An arginine in a loop between a helix and a strand marks this binding site on a Roadblock/LAMTOR2 domain-containing protein from Actinomycetota. The helix offers small hydrophobic side chains and glutamates, while the strand carries more arginines and an accessible backbone edge.

Target sequence: MEPKAALDELTELSSQIEAAAILDDEAGVAASTFADSTRAERFADVVRKLLHAAEEVAGRAPARLRAATSGGSVFVVREGGRTIAATTGRSPTVGLVLYDLRTCLRSLEGDVVEEARAAG

Starting antibody Fv: VH: QVQLVQSGAEVKKPGASVKVSCKASGYTFTDYPMNWMRQAPGQGLEWMGWIYPKLRLMTYADKFQGRVTFTLDTSISTAYMELSRLRSDDTAVYYCARGISERSNVSEYWGQGTLVTVSS VL: DVVMTQSPLSLPVTLGQPASISCRSSQSLLNNKGKTKLHWYLQKPGQSPQLLIYLASNRASGVPDRFSGSGSGTDFTLKISRVEAEDVGVYYCMQSVEYPDTFGQGTKLEIK

Predicted structure:
Amino acid sequence: MEPKAALDELTELSSQIEAAAILDDEAGVAASTFADSTRAERFADVVRKLLHAAEEVAGRAPARLRAATSGGSVFVVREGGRTIAATTGRSPTVGLVLYDLRTCLRSLEGDVVEEARAAG
Amino acid sequence: QVQLVQSGAEVKKPGASVKVSCKASGYTFTDYPMNWMRQAPGQGLEWMGWIYPKLRLMTYADKFQGRVTFTLDTSISTAYMELSRLRSDDTAVYYCARGISERSNVSEYWGQGTLVTVSS
Amino acid sequence: DVVMTQSPLSLPVTLGQPASISCRSSQSLLNNKGKTKLHWYLQKPGQSPQLLIYLASNRASGVPDRFSGSGSGTDFTLKISRVEAEDVGVYYCMQSVEYPDTFGQGTKLEIK
């Protein structure tokens, strides 16, 4: 599934996710739900800072990260060389948000994985 | 002196949730990372995730399939671990443990443990 | 996941004699900053685990100097130069080079 289509489906099906973006390594935003690229890039910068801070504490970047604030949360999920991040309001259902984000990432890899299985 | 005091033992039915508290004293709660581990009866230790209270950062082990949620109450220097959709193989002693330094989550000080028993 | 394999699983020793516990990992525990992310814990009967050694060879605060850690890459050893009665318990190695953190299955040290 294409990244933008996956994000549109994610935010349509998940009532708790307010905004989301798929990031590649250093090149920035591969897709987002933000209205403009300036907001999308600002969100990507926040995500990178959160991952850097977690790496400084633990010595490695986590696959699952949540930053909780008084106004909401930022979730980051990394898998298969890709990163998805999303914002929620206060008191999110953490397990469901993490599951939905991982499922969204896997929908991108599903095309690659299914092709590999069919070839092999 | 550093001390982590956990909530008391719990007995739960399959499908329920449990919330274990970990109250810190003897240090500045927000400055140190904290790990959560569990140990099934007669078995080894299993890592569940970590928190860094200063930035309200949390990371979760994939094995729990989004069933684990960490929360914080910094006003009373307390961390919480909630495990949902309990199964009989979730029967274990659950531990919180403080990192050795502000920039390392290697667990040095451990709580006394909380036995959670899941049975029909 | 990184698999941690300890040997022996049961270690009877005579008081005052040395003891050695081996830990092998399924991949190198050296991270990209040159740190070996291998740690040792002791769990005495009825107690919470306690940190003995971190980063392969550093003794934690309050740990007697009869405990030493060594090794690199995938092979690690915890040594006790003279076993005392208070050393009884289960010893675990643990890696933190890759998520999830994983523990060895434990080595039960007993006085024979």
């Amino acid at each position: 599934m294409e990244p933008k289509a996956a994000l549109d489906e994610l935010t349509e099906l998940s009532s708790q996710i307010e905004a989301a973006a798929i990031l590649d390594d250093e090149a920035g935003v591969a897709a987002s739900t933000f209205a403009d690229s300036t907001r999308a890039e600002r969100f990507a910068d926040v995500v990178r800072k959160l991952l850097h801070a977690a790496e400084e504490v633990a010595g490695r970047a986590p696959a699952r990260l949540r930053a909780a604030t008084s106004g909401g949360s930022v979730f980051v999920v990394r898998e298969g060389g890709r990163t998805i991040a999303a914002t929620t309001g206060r008191s999110p259902t953490v397990g469901l948000v993490l599951y939905d984000l991982r499922t969204c990432l896997r929908s991108l890899e599903g095309d690659v994985v299914e092709e590999a299985r069919a070839a092999g | 002196q550093v001390q982590l005091v956990q909530s008391g033992a719990e007995v739960k039915k399959p499908g329920a949730s449990v919330k274990v508290s970990c109250k810190a004293s003897g240090y500045t709660f927000t400055d140190y990372p904290m790990n959560w581990m569990r140990q099934a009866p007669g078995q080894g230790l299993e890592w569940m995730g970590w928190i860094y209270p200063k930035l309200r950062l949390m990371t979760y082990a994939d094995k729990f399939q989004g069933r684990v949620t960490f929360t914080l109450d910094t006003s009373i220097s307390t961390a919480y671990m909630e495990l949902s959709r309990l199964r009989s193989d979730d029967t274990a002693v659950y531990y919180c443990a403080r990192g050795i330094s502000e920039r390392s989550n290697v667990s040095e000080y451990w709580g006394q443990g909380t036995l959670v028993t899941v049975s029909s | 996941d990184v698999v941690m394999t300890q040997s022996p699983l049961s270690l009877p020793v005579t008081l005052g004699q040395p003891a050695s516990i081996s830990c092998r990992s399924s991949q190198s525990l050296l991270n990209n900053k040159g740190k070996t992310k291998l740690h040792w814990y002791l769990q005495k009967p009825g107690q919470s685990p306690q940190l003995l050694i971190y980063l392969a060879s550093n003794r934690a605060s309050g740990v007697p100097d009869r405990f030493s850690g060594s090794g690199s890459g995938t092979d690690f050893t915890l040594k006790i130069s003279r076993v005392e009665a208070e050393d009884v318990g289960v010893y675990y190695c643990m890696q933190s080079v890759e998520y999830p953190d994983t523990f060895g299955q434990g080595t039960k040290l007993e006085i024979k």

Binder residues are marked HC (heavy chain) or LC (light chain) and numbered sequentially along each chain. Every structure and outcome here comes from computation, with nothing measured at the bench.

In the starting model, CDR-H2 lies against the target's helix and pairs with the strand backbone at target R66 and A68. CDR-L3 meets the loop arginine, target R60, which forms a salt bridge with LC D101.

LC Y99, in CDR-L3, hydrogen-bonds to the backbone of target R60 and rests against R60, A61 and P62. What does the swap LC Y99V do?

It is predicted to diminish binding. Valine keeps no lasting contact with the target, and HC W50 loses its contact with target A58. A short, branched side chain probably cannot reach the loop, and it has no hydrogen-bonding group to offer.

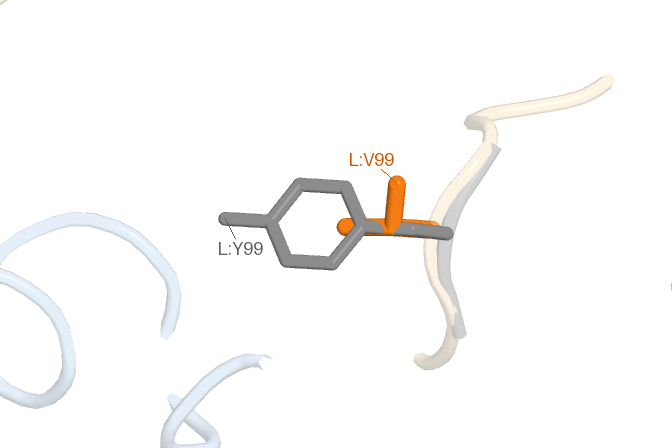
LC Y99V, with the old binder laid onto the new pose, has its old side chain in gray and its new one in orange; target residues, blue in close-ups, are too distant to be drawn. In every panel, a dashed line is a polar contact in that particular model; the text counts only contacts that most of the models share.

HC S101, in CDR-H3, has no consistent contact with the target. How does HC S101G fare?

The calculation strongly favors it, and this candidate becomes the best design so far. Glycine makes no lasting contact either, and framework contacts with target V94 and R66 drop away, so the contacts do not explain the gain. Glycine may let CDR-H3 adopt a backbone shape that is harder for serine.

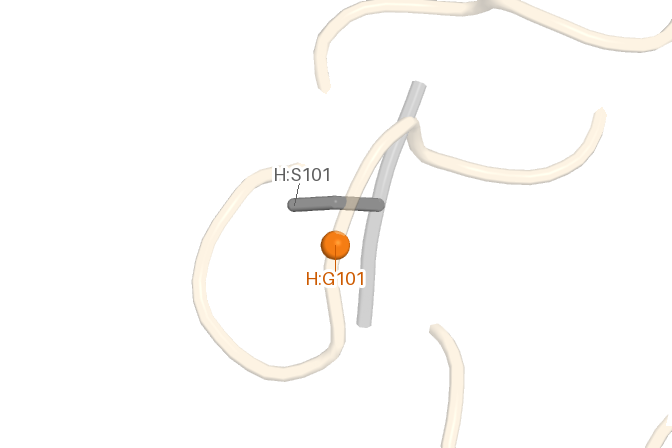
HC S101G is shown with no target residue near enough to draw.

HC M58 pairs backbone to backbone with target R66 and lies against it, while LC K33, in CDR-L1, grazes target E55. What happens with HC M58W and LC K33H together?

Predicted binding falls sharply, and the binder can no longer be placed reliably. Tryptophan might crowd the strand pairing, but this candidate alone cannot separate the two swaps.

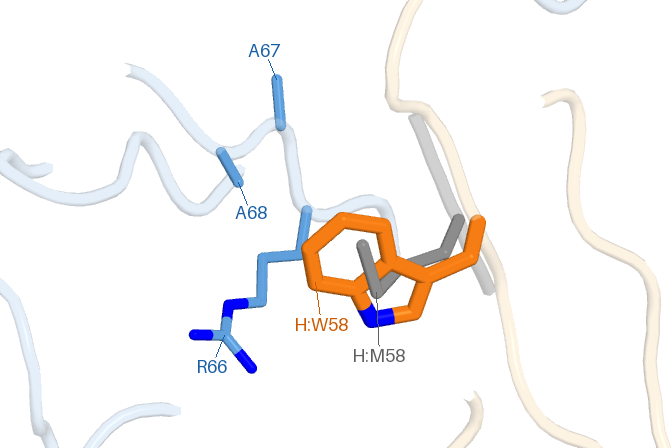
HC M58W is shown beside target R66, A67 and A68.

LC Y99 still bonds to the backbone of target R60 and leans on R60 and P62. What is the effect of a small polar replacement, LC Y99N?

This candidate is strongly disfavored by the calculation. Asparagine only brushes target R60. Although its amide can form hydrogen bonds, it is probably too short to reach the backbone or cover P62 as tyrosine does.

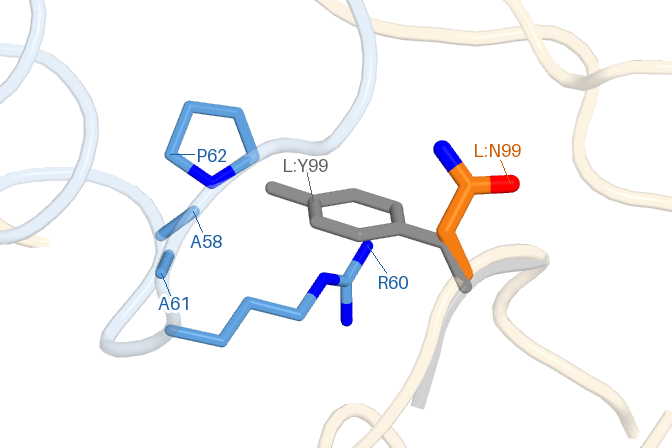
LC Y99N appears with target A58, R60, A61 and P62.

HC Y52, in CDR-H2, sits against V57 of the target's helix. How does HC Y52V compare?

It is predicted to diminish binding greatly. Valine still touches target V57, but HC L57 loses target A53, and the hydrogen bonds from HC N105 to target V57 and from LC Y99 to target R60 disappear. The larger ring may hold the binder in a position that supports these other contacts.

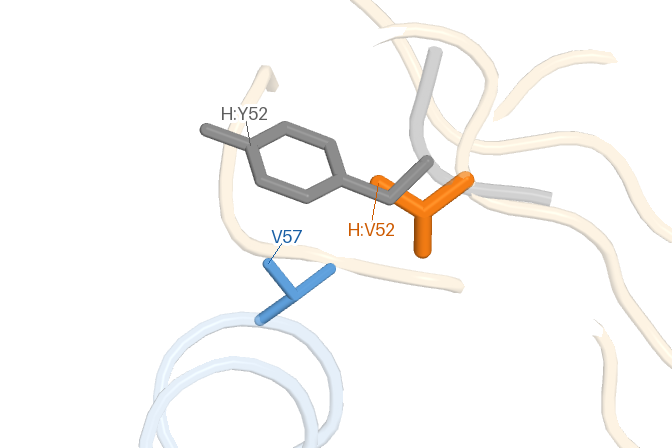
HC Y52V is shown next to target V57.

What if LC Y99R puts a long, charged side chain in place of the ring that meets target R60 and P62?

The calculation disfavors this swap by a wide margin and yields no dependable arrangement of the complex. A positive charge near target R60 may be repelled, and a flexible chain is probably a poor substitute for the ring.

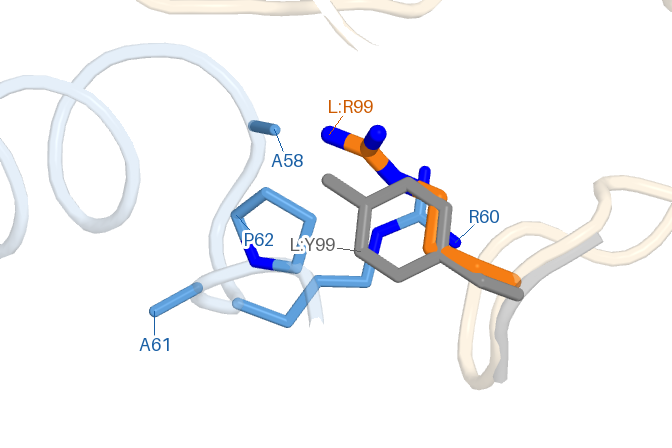
LC Y99R, laid onto the earlier design's pose, is shown with target A58, R60, A61 and P62.

HC W50 covers target A54 and A58, and LC S96 uses its backbone to hydrogen-bond with target R60. What comes of combining HC W50N and LC S96K?

The pair is predicted to diminish binding severely, leaving the binder's position uncertain. Asparagine removes a broad hydrophobic face, and lysine brings positive charge near target R60. Either could be responsible.

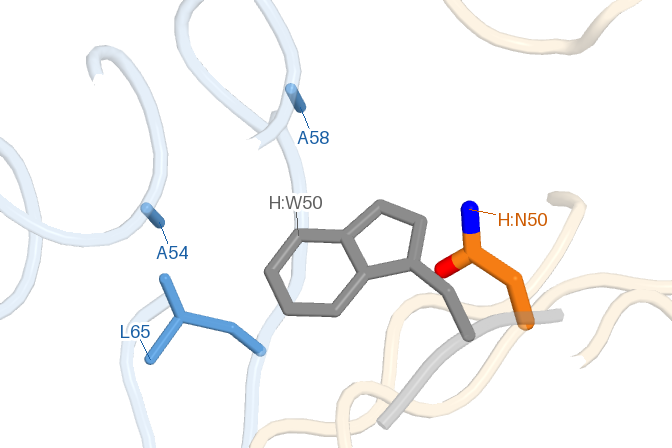
HC W50N appears with target A54, A58 and L65.

LC E98 makes only glancing contact with target R60. How does LC E98D fare alongside HC W50I, which replaces the ring over target A54 and A58?

This candidate is also heavily disfavored by the calculation, with no trustworthy model of its contacts. Isoleucine is hydrophobic but may be too small to fill the space above the alanines, although the shortened LC side chain could contribute too.

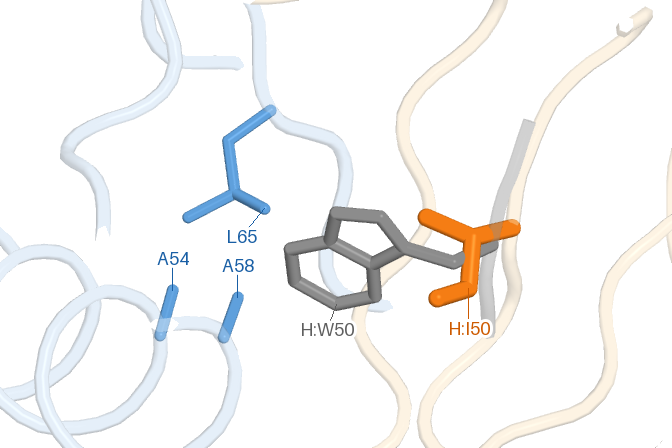
HC W50I is shown with target A54, A58 and L65.

LC Y99F removes just the hydroxyl from the tyrosine that contacts target R60 and P62. What does that do?

It is predicted to diminish binding. Phenylalanine lies against target A58 and P62, but the hydrogen bond to the R60 backbone is gone. Target R60 also loses its bond to LC S96 and its salt bridge to LC D101, while gaining a bond to the LC V97 backbone. The hydroxyl seems to help organize the contacts around this arginine.

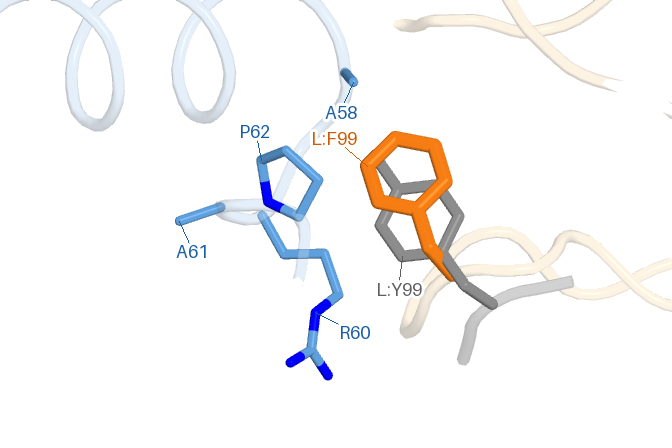
LC Y99F is shown among target A58, R60, A61 and P62.

LC K33 lies at the fringe of the interface, just reaching target E55. What does LC K33H do by itself?

The calculation strongly disfavors it. Histidine skims target E55 and G59, and LC K37 gains a hydrogen bond to the backbone of target A58, so the contacts offer little explanation. Lysine's charge may attract the glutamate in a way that mostly neutral histidine cannot. Because this swap is costly alone, the earlier pairing says little about HC M58W.

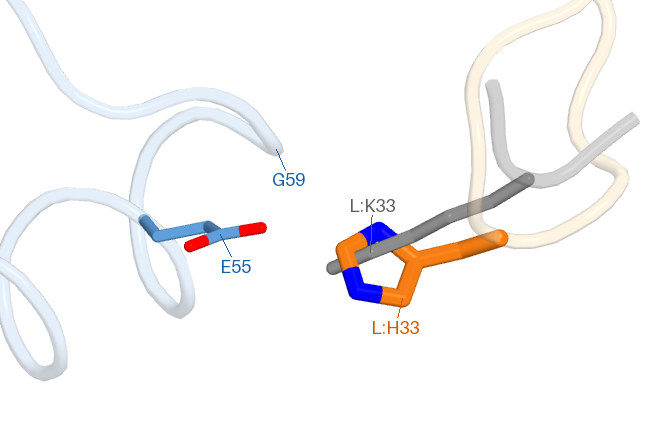
LC K33H appears beside target E55 and G59.

HC T59 touches target P62 and hydrogen-bonds to the backbone of target R64. What follows when HC T59Y is combined with LC K33N, at the lysine near target E55?

Binding is predicted to diminish steeply. The tyrosine rests on target P62 and R64, and HC Y60 gains hydrogen bonds to the strand, but the bonds made by HC T59 and LC Y99 are lost. Asparagine has no persistent target contact. Losing the lysine's charge could again matter, though the bulky tyrosine may share the blame.

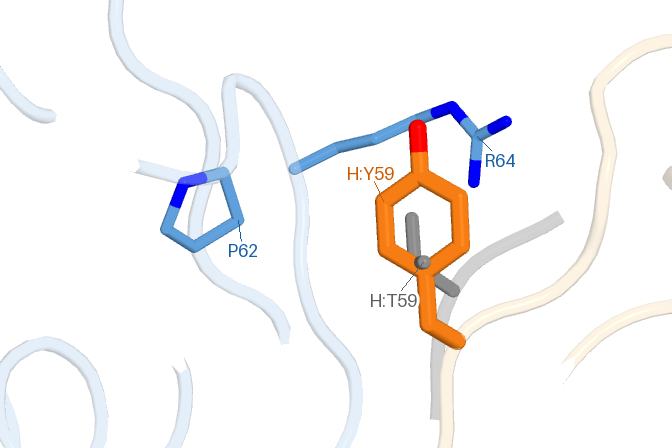
HC T59Y is shown with target P62 and R64.

HC R56, in CDR-H2, lies against target A68 and pairs with its backbone. How does the calculation treat HC R56Y?

It favors the swap, which joins HC S101G in the best design so far. Tyrosine keeps the same contacts with target A68. Elsewhere, HC W50 picks up target V57, HC Q65 reaches target L98 and HC R103 meets target E56, while HC N105 loses its backbone bond to V57. Tyrosine may suit the extended backbone here, or it may help by removing positive charge near an arginine-bearing strand.

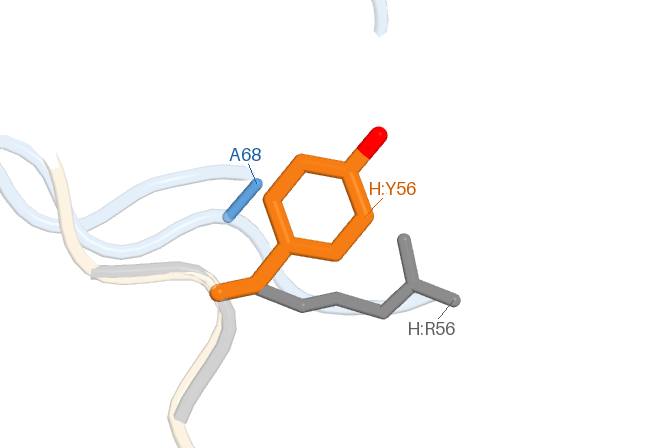
HC R56Y appears next to target A68.

HC N105, in CDR-H3, rests against target A58. What results from the larger, hydrophobic side chain of HC N105F?

The swap is strongly disfavored by the calculation. Phenylalanine touches target V57 and A58, but HC P33 loses V57, and HC W50 loses A54 and V57. The new ring probably competes for a helix surface that its neighbors already cover.

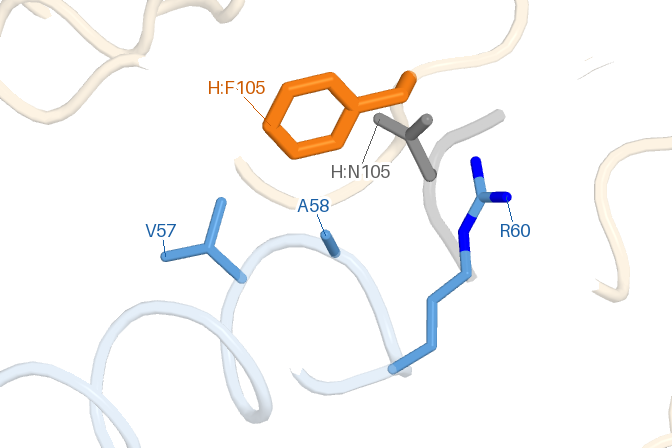
HC N105F is shown with target V57, A58 and R60.

HC L55 lightly brushes target A53, A67 and A68, while LC Y99 bonds to the backbone of target R60 and contacts R60 and P62. What about HC L55M with LC Y99W?

Together they are predicted to diminish binding greatly. Methionine settles against target A53, and tryptophan spreads over target A58, R60 and P62 without the tyrosine's hydrogen bond. That loss fits the other swaps at LC Y99, although the methionine's effect is not isolated.

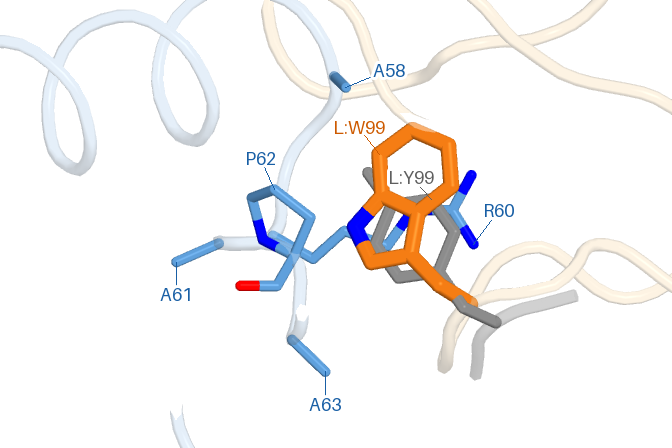
LC Y99W appears with target A58, R60, A61, P62 and A63.

HC S104, in CDR-H3, grazes target V57, A58 and G59, and LC K37, in CDR-L1, just reaches target A58 and G59. How do HC S104V and LC K37I fare together?

They are predicted to boost binding, and both are carried forward. Valine only skims target V57 and A58, and isoleucine has no stable target contact. The new bonds come from HC R103, which forms a salt bridge with target E55 and backbone hydrogen bonds with target V57 and G59. The swaps may help CDR-H3 settle over the end of the helix, but neither can be credited alone.

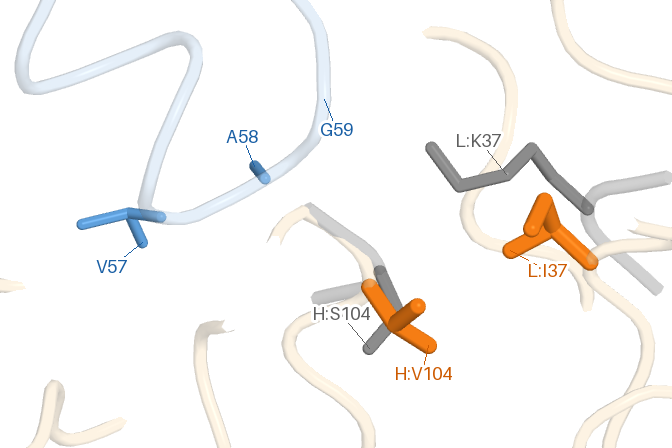
HC S104V and LC K37I are shown with target V57, A58 and G59.

The best design overall carries HC R56Y, HC S101G, HC S104V and LC K37I. The calculation strongly favors it over the start and models its interface with confidence.

Final antibody Fv: VH: QVQLVQSGAEVKKPGASVKVSCKASGYTFTDYPMNWMRQAPGQGLEWMGWIYPKLYLMTYADKFQGRVTFTLDTSISTAYMELSRLRSDDTAVYYCARGIGERVNVSEYWGQGTLVTVSS VL: DVVMTQSPLSLPVTLGQPASISCRSSQSLLNNKGKTILHWYLQKPGQSPQLLIYLASNRASGVPDRFSGSGSGTDFTLKISRVEAEDVGVYYCMQSVEYPDTFGQGTKLEIK

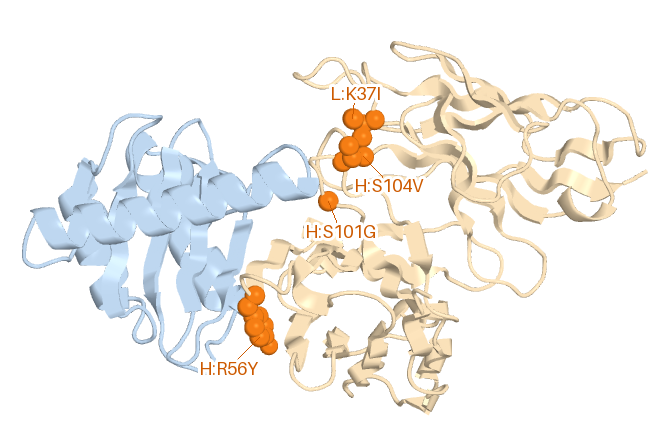
The whole final complex is shown with the target in pale blue, the binder in pale orange and side chains that differ from the start as orange spheres.

At the target's loop, the predictions favor tyrosine at LC 99, apparently for both its ring and its hydroxyl, with acidic LC D101 paired to target R60. Over the helix at target A54 and V57, they favor aromatic HC Y52 and probably HC W50, which is only changed alongside other swaps. Near target E55 and E56, positive charge appears welcome, supplied by HC R103 and LC K33.

Along the strand, the favored model relies on hydrogen bonds from HC Y56, M58 and T59 to the target's backbone, with tyrosine preferred to arginine at HC 56. Hydrophobic HC L57 spans helix and strand, and HC D62 pairs with target R64, though neither is varied here. Away from close contact, the predictions favor glycine at HC 101 and the combination of HC V104 with LC I37.

They argue against replacing LC Y99 or LC K33, shrinking the aromatic side chains over the helix, or putting a bulky ring at HC 105. On this target, a new local contact is not expected to help much if it displaces the packing and hydrogen bonds around it.